Designing a minibinder against a Helicobacter pylori DUF874 protein

A phenylalanine stands out on a long helix otherwise rich in glutamine, lysine, glutamate and leucine. That helix and the strands beside it form the binding site on our target, a DUF874 family protein from Helicobacter pylori, or possibly one domain of it. The binder has 63 residues and two helices. Nothing here was tested at the bench: all structures and effects on binding are a model's predictions.

Target sequence: EAENARDRANKSGIELEQEQQKTNNTQKDLVKEQKDLVKEQKDLVKEQKDLVKEQKDLVKEQKDFIKYAEQNCQEKHNQFFIKKAGIKAGGIEVEAECKTPKPTKTNQTPIQPKHLPNS

Starting binder: QPYDLSSPEMSAALARGLAEVKGRFVRRASRRIRGNPESERTLRRLVAENRREVAAVLREFLQ

Structure prediction before any mutation:
Amino acid sequence: EAENARDRANKSGIELEQEQQKTNNTQKDLVKEQKDLVKEQKDLVKEQKDLVKEQKDLVKEQKDFIKYAEQNCQEKHNQFFIKKAGIKAGGIEVEAECKTPKPTKTNQTPIQPKHLPNS
Amino acid sequence: QPYDLSSPEMSAALARGLAEVKGRFVRRASRRIRGNPESERTLRRLVAENRREVAAVLREFLQ
């Protein structure tokens, strides 16, 4: 009877140790999962930062291209006119014309067309 | 350059050039959005902020 009580105590001790190991392994898995999530969030922040920079570079490049078109139009003594503009998919879309000055300049004094400044 | 603005149809050349520059951004943005909702939110926010940039450019040209 004393030997049976010792056997039951030893088995209970082994079962407790096994449950502690399962708990420790679960905690290690949770820590690893948390580390992976932090890394994913850091990578996401970097992607967002890069995307913001790329979008700013896109807008600047499109603005420079529109200015170049305006300059070419003005160099030919024509008027640069934007008919439509909007934003689509993160970028600028423009419909423009380069028009010869109209004869409606027949008023009292020749009215010079309004021009954007040259570069 | 894809921007031959000496063309008699300057409007078409301008539109093509702007679209080509945008196409590079859209491809890169699409690769980053691939299954990533935070990148989708960032793209939507960039579109909204880009409206202000477009307005600034247009005010410069439409004086």

Each variant makes a few swaps in the incumbent, the best design so far, and is compared with it.

Variant 1. T42->L and V57->F change the binder's second helix, where T42 hydrogen-bonds to target Q48 and V57 touches target K63. The pair is predicted to be strongly advantageous and gives a new incumbent. L42 trades the hydrogen bond for contact with target Q48 and V52, while F57 spreads over target K63, I66 and K67. Both probably bury more nonpolar surface, including the lysines' hydrocarbon stems, though their shares cannot be separated.

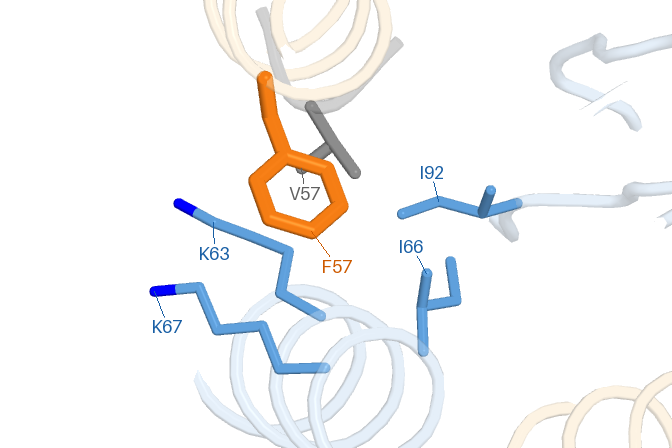
V57->F beside target K63, I66, K67 and I92, with the old side chain gray, the new one orange and target residues blue. In every panel, a dashed line is a polar contact in that particular model; the discussion ignores those that don't recur across predictions.

Variant 2. Y3->F alters a binder loop residue that now lacks a steady partner, and G17->A a first-helix residue that only grazes target F65. The prediction is advantageous, and both swaps carry forward. F3 and A17 each rest against that target ring, as does binder V21. Covering it probably helps, and alanine also suits a helix better than glycine.

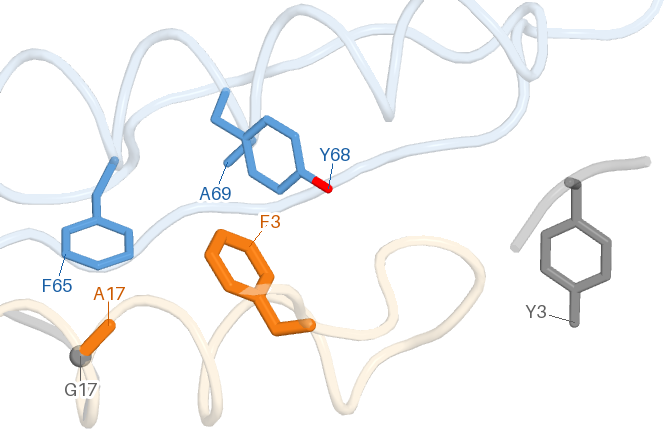
Y3->F and G17->A near target F65, Y68 and A69, with the old binder laid onto the new pose.

Variant 3. R51->Q and L58->I replace binder residues that touch target I87 and A85, respectively. Together they are predicted to be damaging, so the incumbent stays. Binder Q51 adds target I92, and I58 adds target I66, I82 and V94, while binder K22 loses its salt bridge to target E93. The contacts offer no clear explanation, although a beta-branched isoleucine may sit less comfortably in the helix.

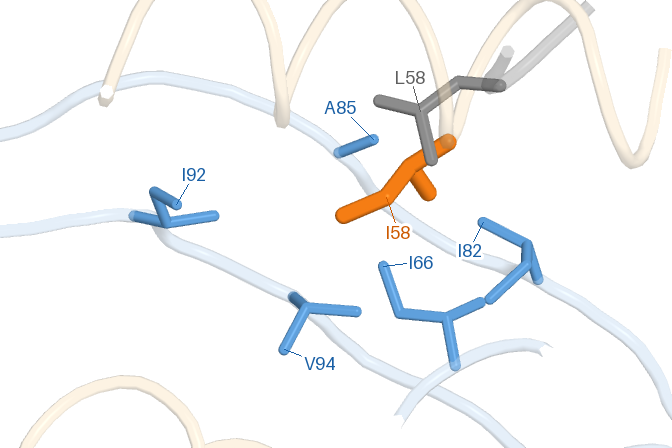
L58->I among target I66, I82, A85, I92 and V94.

Variant 4. The swaps are R32->K, S39->N and R51->A. Binder R32 forms salt bridges with target E47, D50 and E54, S39 skims target L44, Q48 and L51, and R51 touches target I87. The set is predicted to be tolerated, with no real change, and is not kept. K32 retains the E54 bridge, N39 hydrogen-bonds to target E47 and Q48, and A51 largely lets go of I87. Lysine seems adequate beside this acidic patch, though gains may be masking losses.

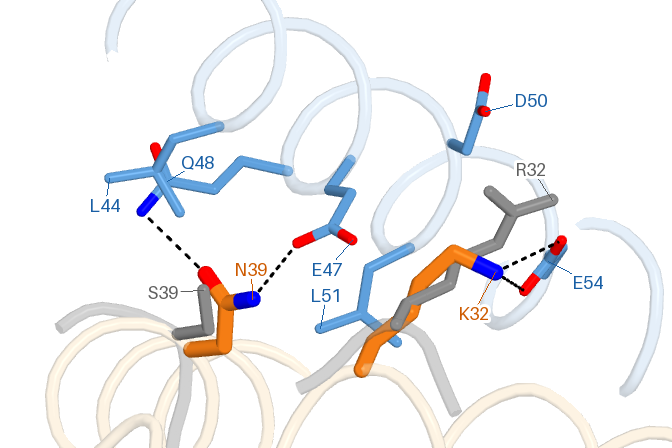
R32->K and S39->N near target L44, E47, Q48, D50, L51 and E54.

Variant 5. L14->I changes a binder residue nestled among target F65, I66, A69 and V94, and S39->L replaces the loosely engaged serine. This combination is predicted to be damaging and is dropped. L39 reaches target L44, E47, Q48 and L51, but I14 holds only F65. The thinner contact around binder position 14 may be the cost in this particular design, though neither swap is tested alone.

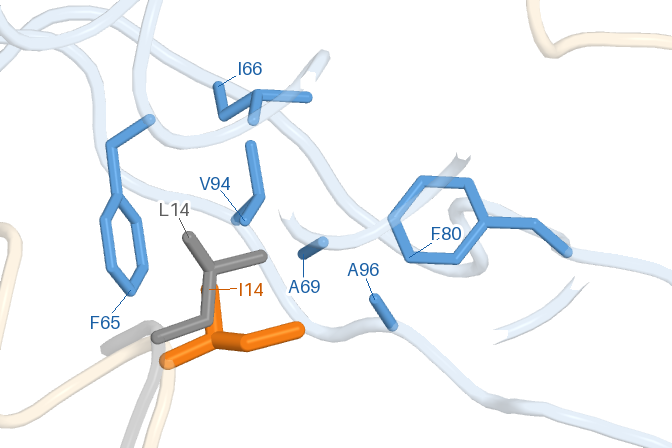
L14->I amid target F65, I66, A69, F80, V94 and A96.

Variant 6. N36->D changes a binder loop residue that brushes target L44, and L58->M the binder leucine on target A85. The predicted effect is severely damaging, and neither is kept. D36 stays marginal, M58 adds target I82, and binder R32 loosens against target D50. Such small shifts do not explain so large a loss.

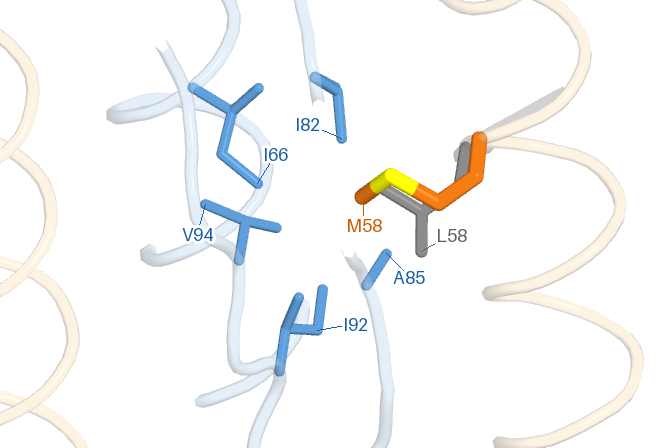
L58->M beside target I66, I82, A85, I92 and V94.

Variant 7. R32->I replaces the binder arginine at the acidic patch, and L46->W a binder leucine lying on target L51, V52 and Q55. Prediction rates the pair as highly damaging, leaving the incumbent in place. I32 still touches target E47 and L51 but cannot form salt bridges. W46 keeps target V52 and finds K56, abandoning L51 and Q55. Lost charge pairing and an oversized ring are both plausible causes.

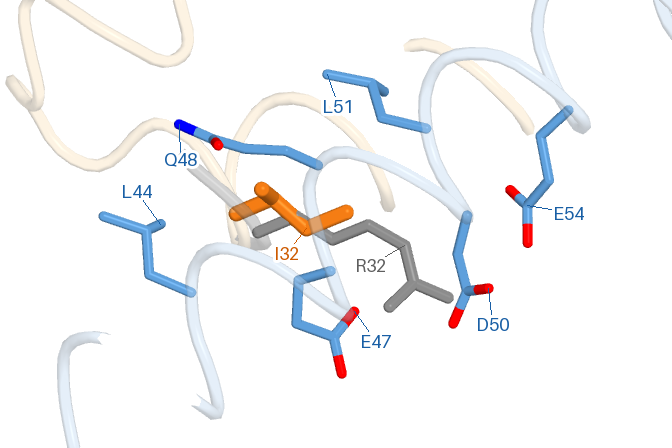
R32->I facing target E47, D50, L51 and E54.

Variant 8. Here the swaps are F25->D, L43->T and F57->D. Binder F25 covers target L51, E54, Q55 and L58, L43 is at the fringe of target L51 and Q55, and F57 covers target K63, I66 and K67. The trio is predicted to be very damaging and is discarded. The binder can no longer be placed reliably, so new contacts are unknown. Aspartates are presumably poor substitutes for rings on nonpolar surface, and D25 might also be repelled by target E54.

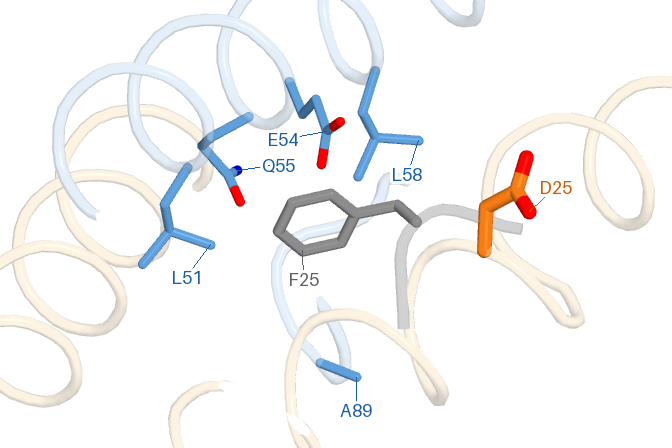
F25->D near target L51, E54, Q55 and L58, with the variant laid onto the earlier design's pose.

Variant 9. K22->Y, F25->H and N36->V are combined. Binder K22 hydrogen-bonds to the backbone of target K88, touches G91 and pairs with E93; F25 lies along the target helix, and N36 is near target L44. These too are predicted to be severely damaging, and none is kept. Again the model finds no trustworthy binding arrangement. A smaller, more polar ring at binder position 25 is one suspect, since both variants that remove F25 end this way.

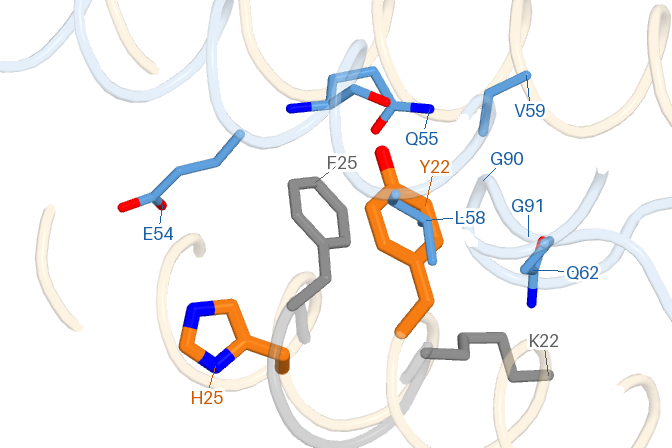
F25->H and K22->Y near target E54, Q55, L58, Q62 and G91, with the variant laid onto the earlier design's pose.

Variant 10. A17->V enlarges the binder residue on target F65, and F61->H changes a binder ring set among target I66, E70, F80 and I82. A damaging result is predicted, so the incumbent holds. V17 still meets F65, but H61 makes only glancing contact with target K67 and E70. The likely cost is leaving the hydrophobic patch between the target's helix and strands uncovered.

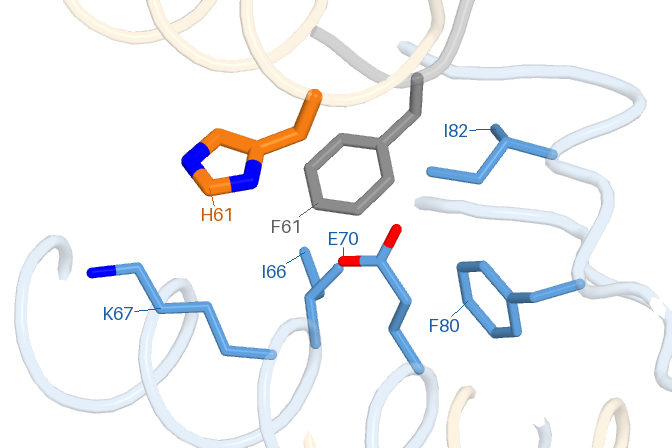
F61->H beside target I66, K67, E70, F80 and I82.

Variant 11. The swaps are L5->P, E53->L and F61->I. Binder L5 touches target Y68 and A69, E53 forms a salt bridge with target K63, and F61 occupies the patch just described. The set is predicted to be heavily damaging and is rejected. P5 keeps its partners and adds target N72, L53 has no steady partner, and I61 reaches only target I82. Hydrophobicity alone may not suffice at binder position 61, although the lost bridge could also contribute.

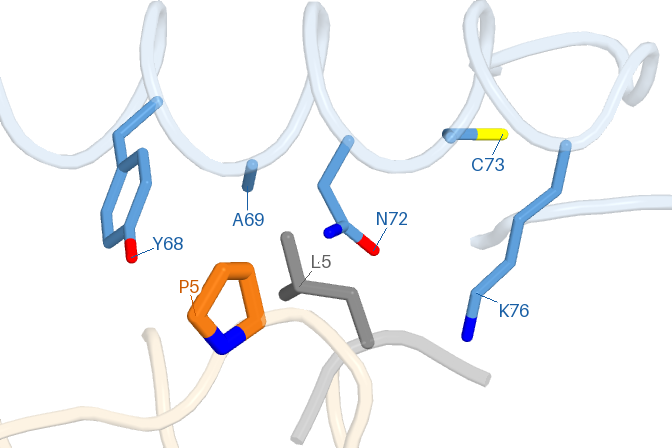
L5->P near target Y68, A69, N72, C73 and K76.

Variant 12. L18->T shortens a binder residue that leans on target Q62 and I66, with a backbone hydrogen bond to Q62, and R32->H replaces the salt-bridging arginine. The pair is predicted to be very damaging and goes no further. The modelled placement is too uncertain to read contacts from. Threonine offers less nonpolar surface and histidine is short and mostly uncharged, so either could be responsible.

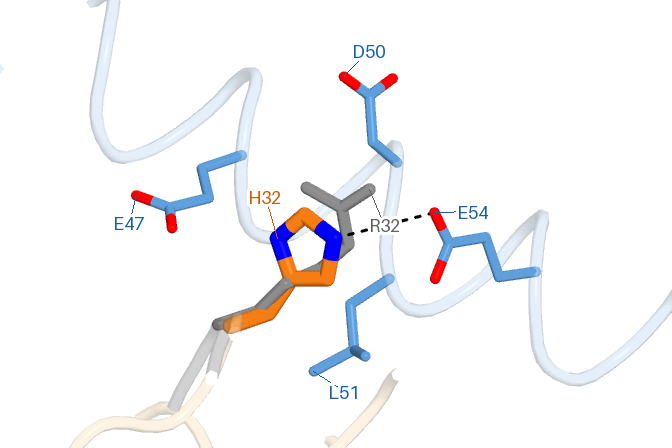
R32->H opposite target E47, D50, L51 and E54.

Variant 13. E38->L changes a binder residue at the edge of target L44 and Q48, and F57->I the binder ring over target K63, I66 and K67. The forecast is strongly damaging, and the incumbent remains. L38 settles on L44, but I57 touches only K63, just as the original valine did. Binder R32 also loses its bridges to target E47 and D50. Together with variant 1, this suggests that position 57 benefits from a ring's reach.

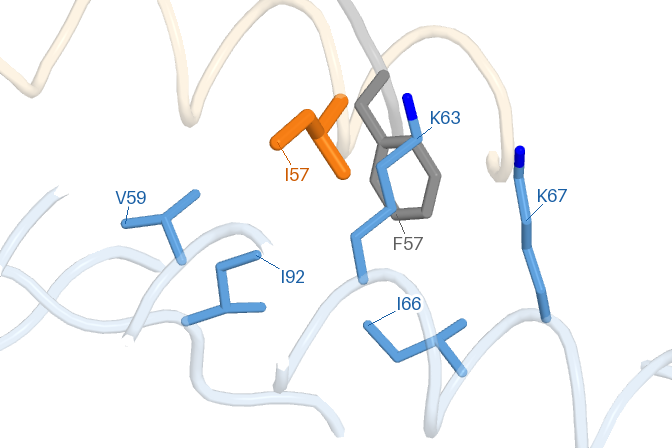
F57->I near target V59, K63, I66, K67 and I92.

Variant 14. K22->E, I33->V and S39->L come together. Binder K22 engages target K88, G91 and E93, while I33 only skims target L51, and S39 target L44, Q48 and L51. The combination is predicted to be advantageous and becomes the incumbent. E22 gives up the lysine's contacts, V33 meets target L51, and L39 lies against target L44, E47 and Q48. Binder E38 and N50 gain hydrogen bonds to target Q48 and Q55, respectively. A closer fit along this stretch of helix may explain the gain, but S39->L also appears in the unfavorable variant 5, so its value may depend on context.

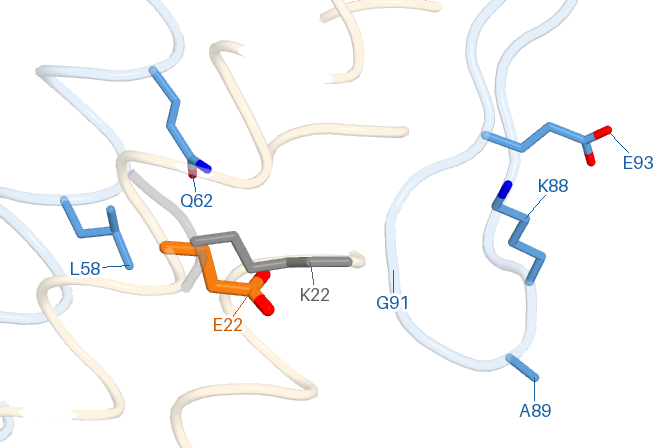
K22->E near target L58, Q62, K88, G91 and E93.

Variant 15. L14->I returns, with V21->L and E49->Q. Binder L14 now touches target I66 and V94, V21 touches target L58, E61 and Q62, and E49 grazes target Q55. The swaps are predicted to be tolerated but neutral, and are not adopted. I14 contacts target F65, A69, F80 and V94, L21 loses target L58, and Q49 stays peripheral. Isoleucine appears better seated here than in variant 5.

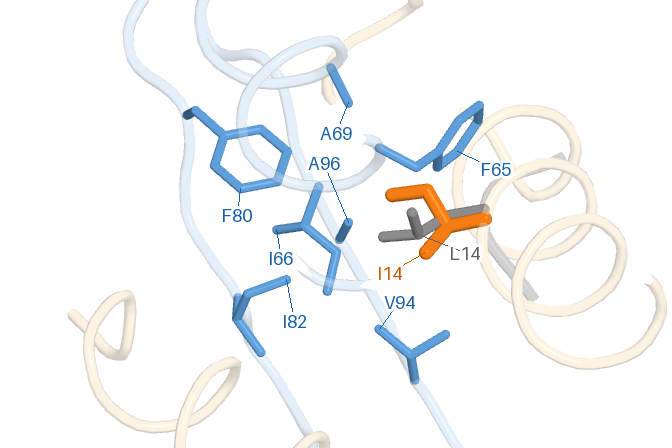
L14->I among target F65, I66, A69, F80 and V94.

Variant 16. V21->L is paired with V54->I. Binder V21 sits on target L58, E61 and Q62, and V54 on target Q62 and I92. Predicted binding hardly moves, so the pair is tolerated without displacing the incumbent. L21 again loses target L58, and I54 gains target V59 as binder N50 lets go of it. Contacts seem to be redistributed more than added.

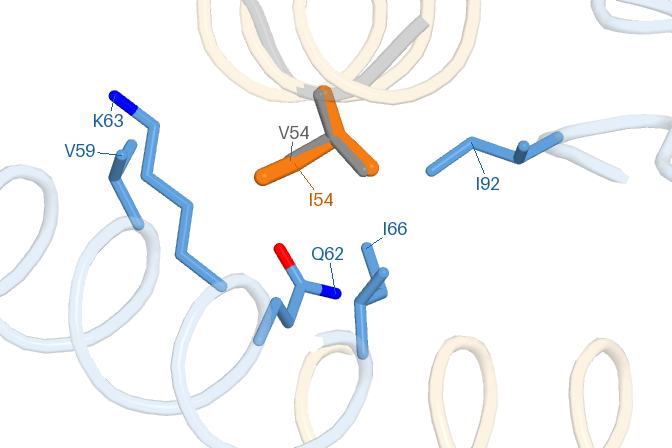
V54->I beside target V59, Q62, K63, I66 and I92.

Variant 17. L14->I and E49->Q are tried with V21 left alone, again replacing the binder leucine on target I66 and V94 and the glutamate near target Q55. They are predicted to be tolerated, with no appreciable difference, and are not kept. I14 touches target F65, F80 and V94, and Q49 remains marginal. In this background, either leucine or isoleucine apparently serves at position 14.

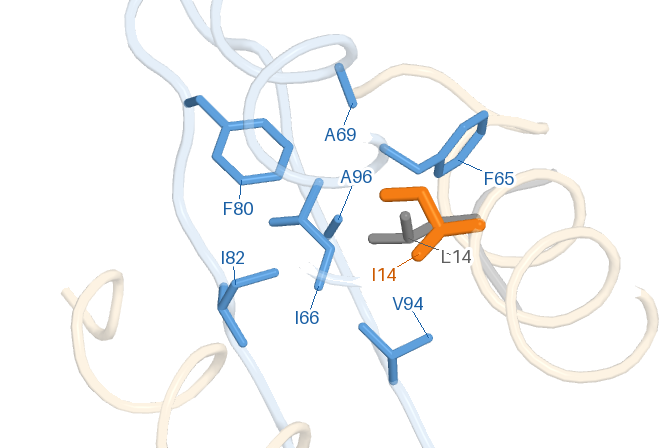
L14->I near target F65, I66, F80, V94 and A96.

The best design overall is variant 14, which carries Y3->F, G17->A, K22->E, I33->V, S39->L, T42->L and V57->F. It is predicted to be far better than the start, and its interface is modelled with confidence.

Final binder: QPFDLSSPEMSAALARALAEVEGRFVRRASRRVRGNPELERLLRRLVAENRREVAAFLREFLQ

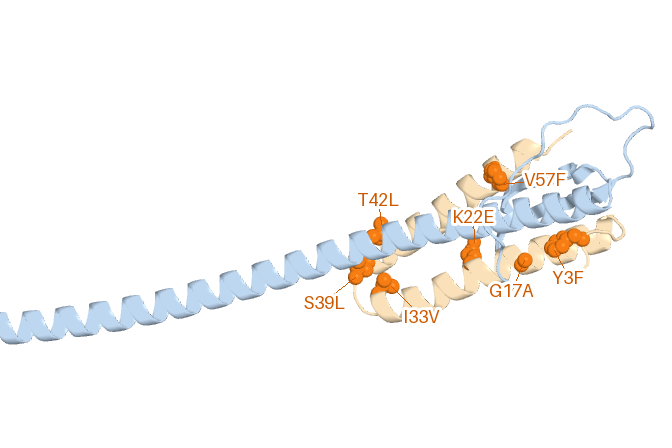
The final complex, with the target pale blue, the binder pale orange and side chains that differ from the start as orange spheres.

What does this target want? Swaps always come in groups here, so each preference is an inference. The predictions favor phenylalanines at binder positions 25, 57 and 61: the first over target E54, Q55 and L58, the second over K63, I66 and K67, and the third against I66, F80 and I82. They also favor covering target F65 with binder F3 and A17, and placing a long, positive side chain at binder position 32, opposite target E47 and E54.

Aliphatic residues complete the modelled interface. Binder V33, L39, L42 and L46 line the target helix from L44 to Q55, while binder L14, L18 and L58 gather around target I66. Binder positions 14, 21, 49 and 54 accept conservative swaps, and the salt bridge from binder K22 appears dispensable.

The predictions argue against smaller or more polar replacements for the phenylalanines at 25, 57 and 61, and against losing the charge at 32. Variants that alter binder L18, N36, L46 or L58 also fare poorly, though blame there is less certain. Extra contacts alone do not guarantee better predicted binding.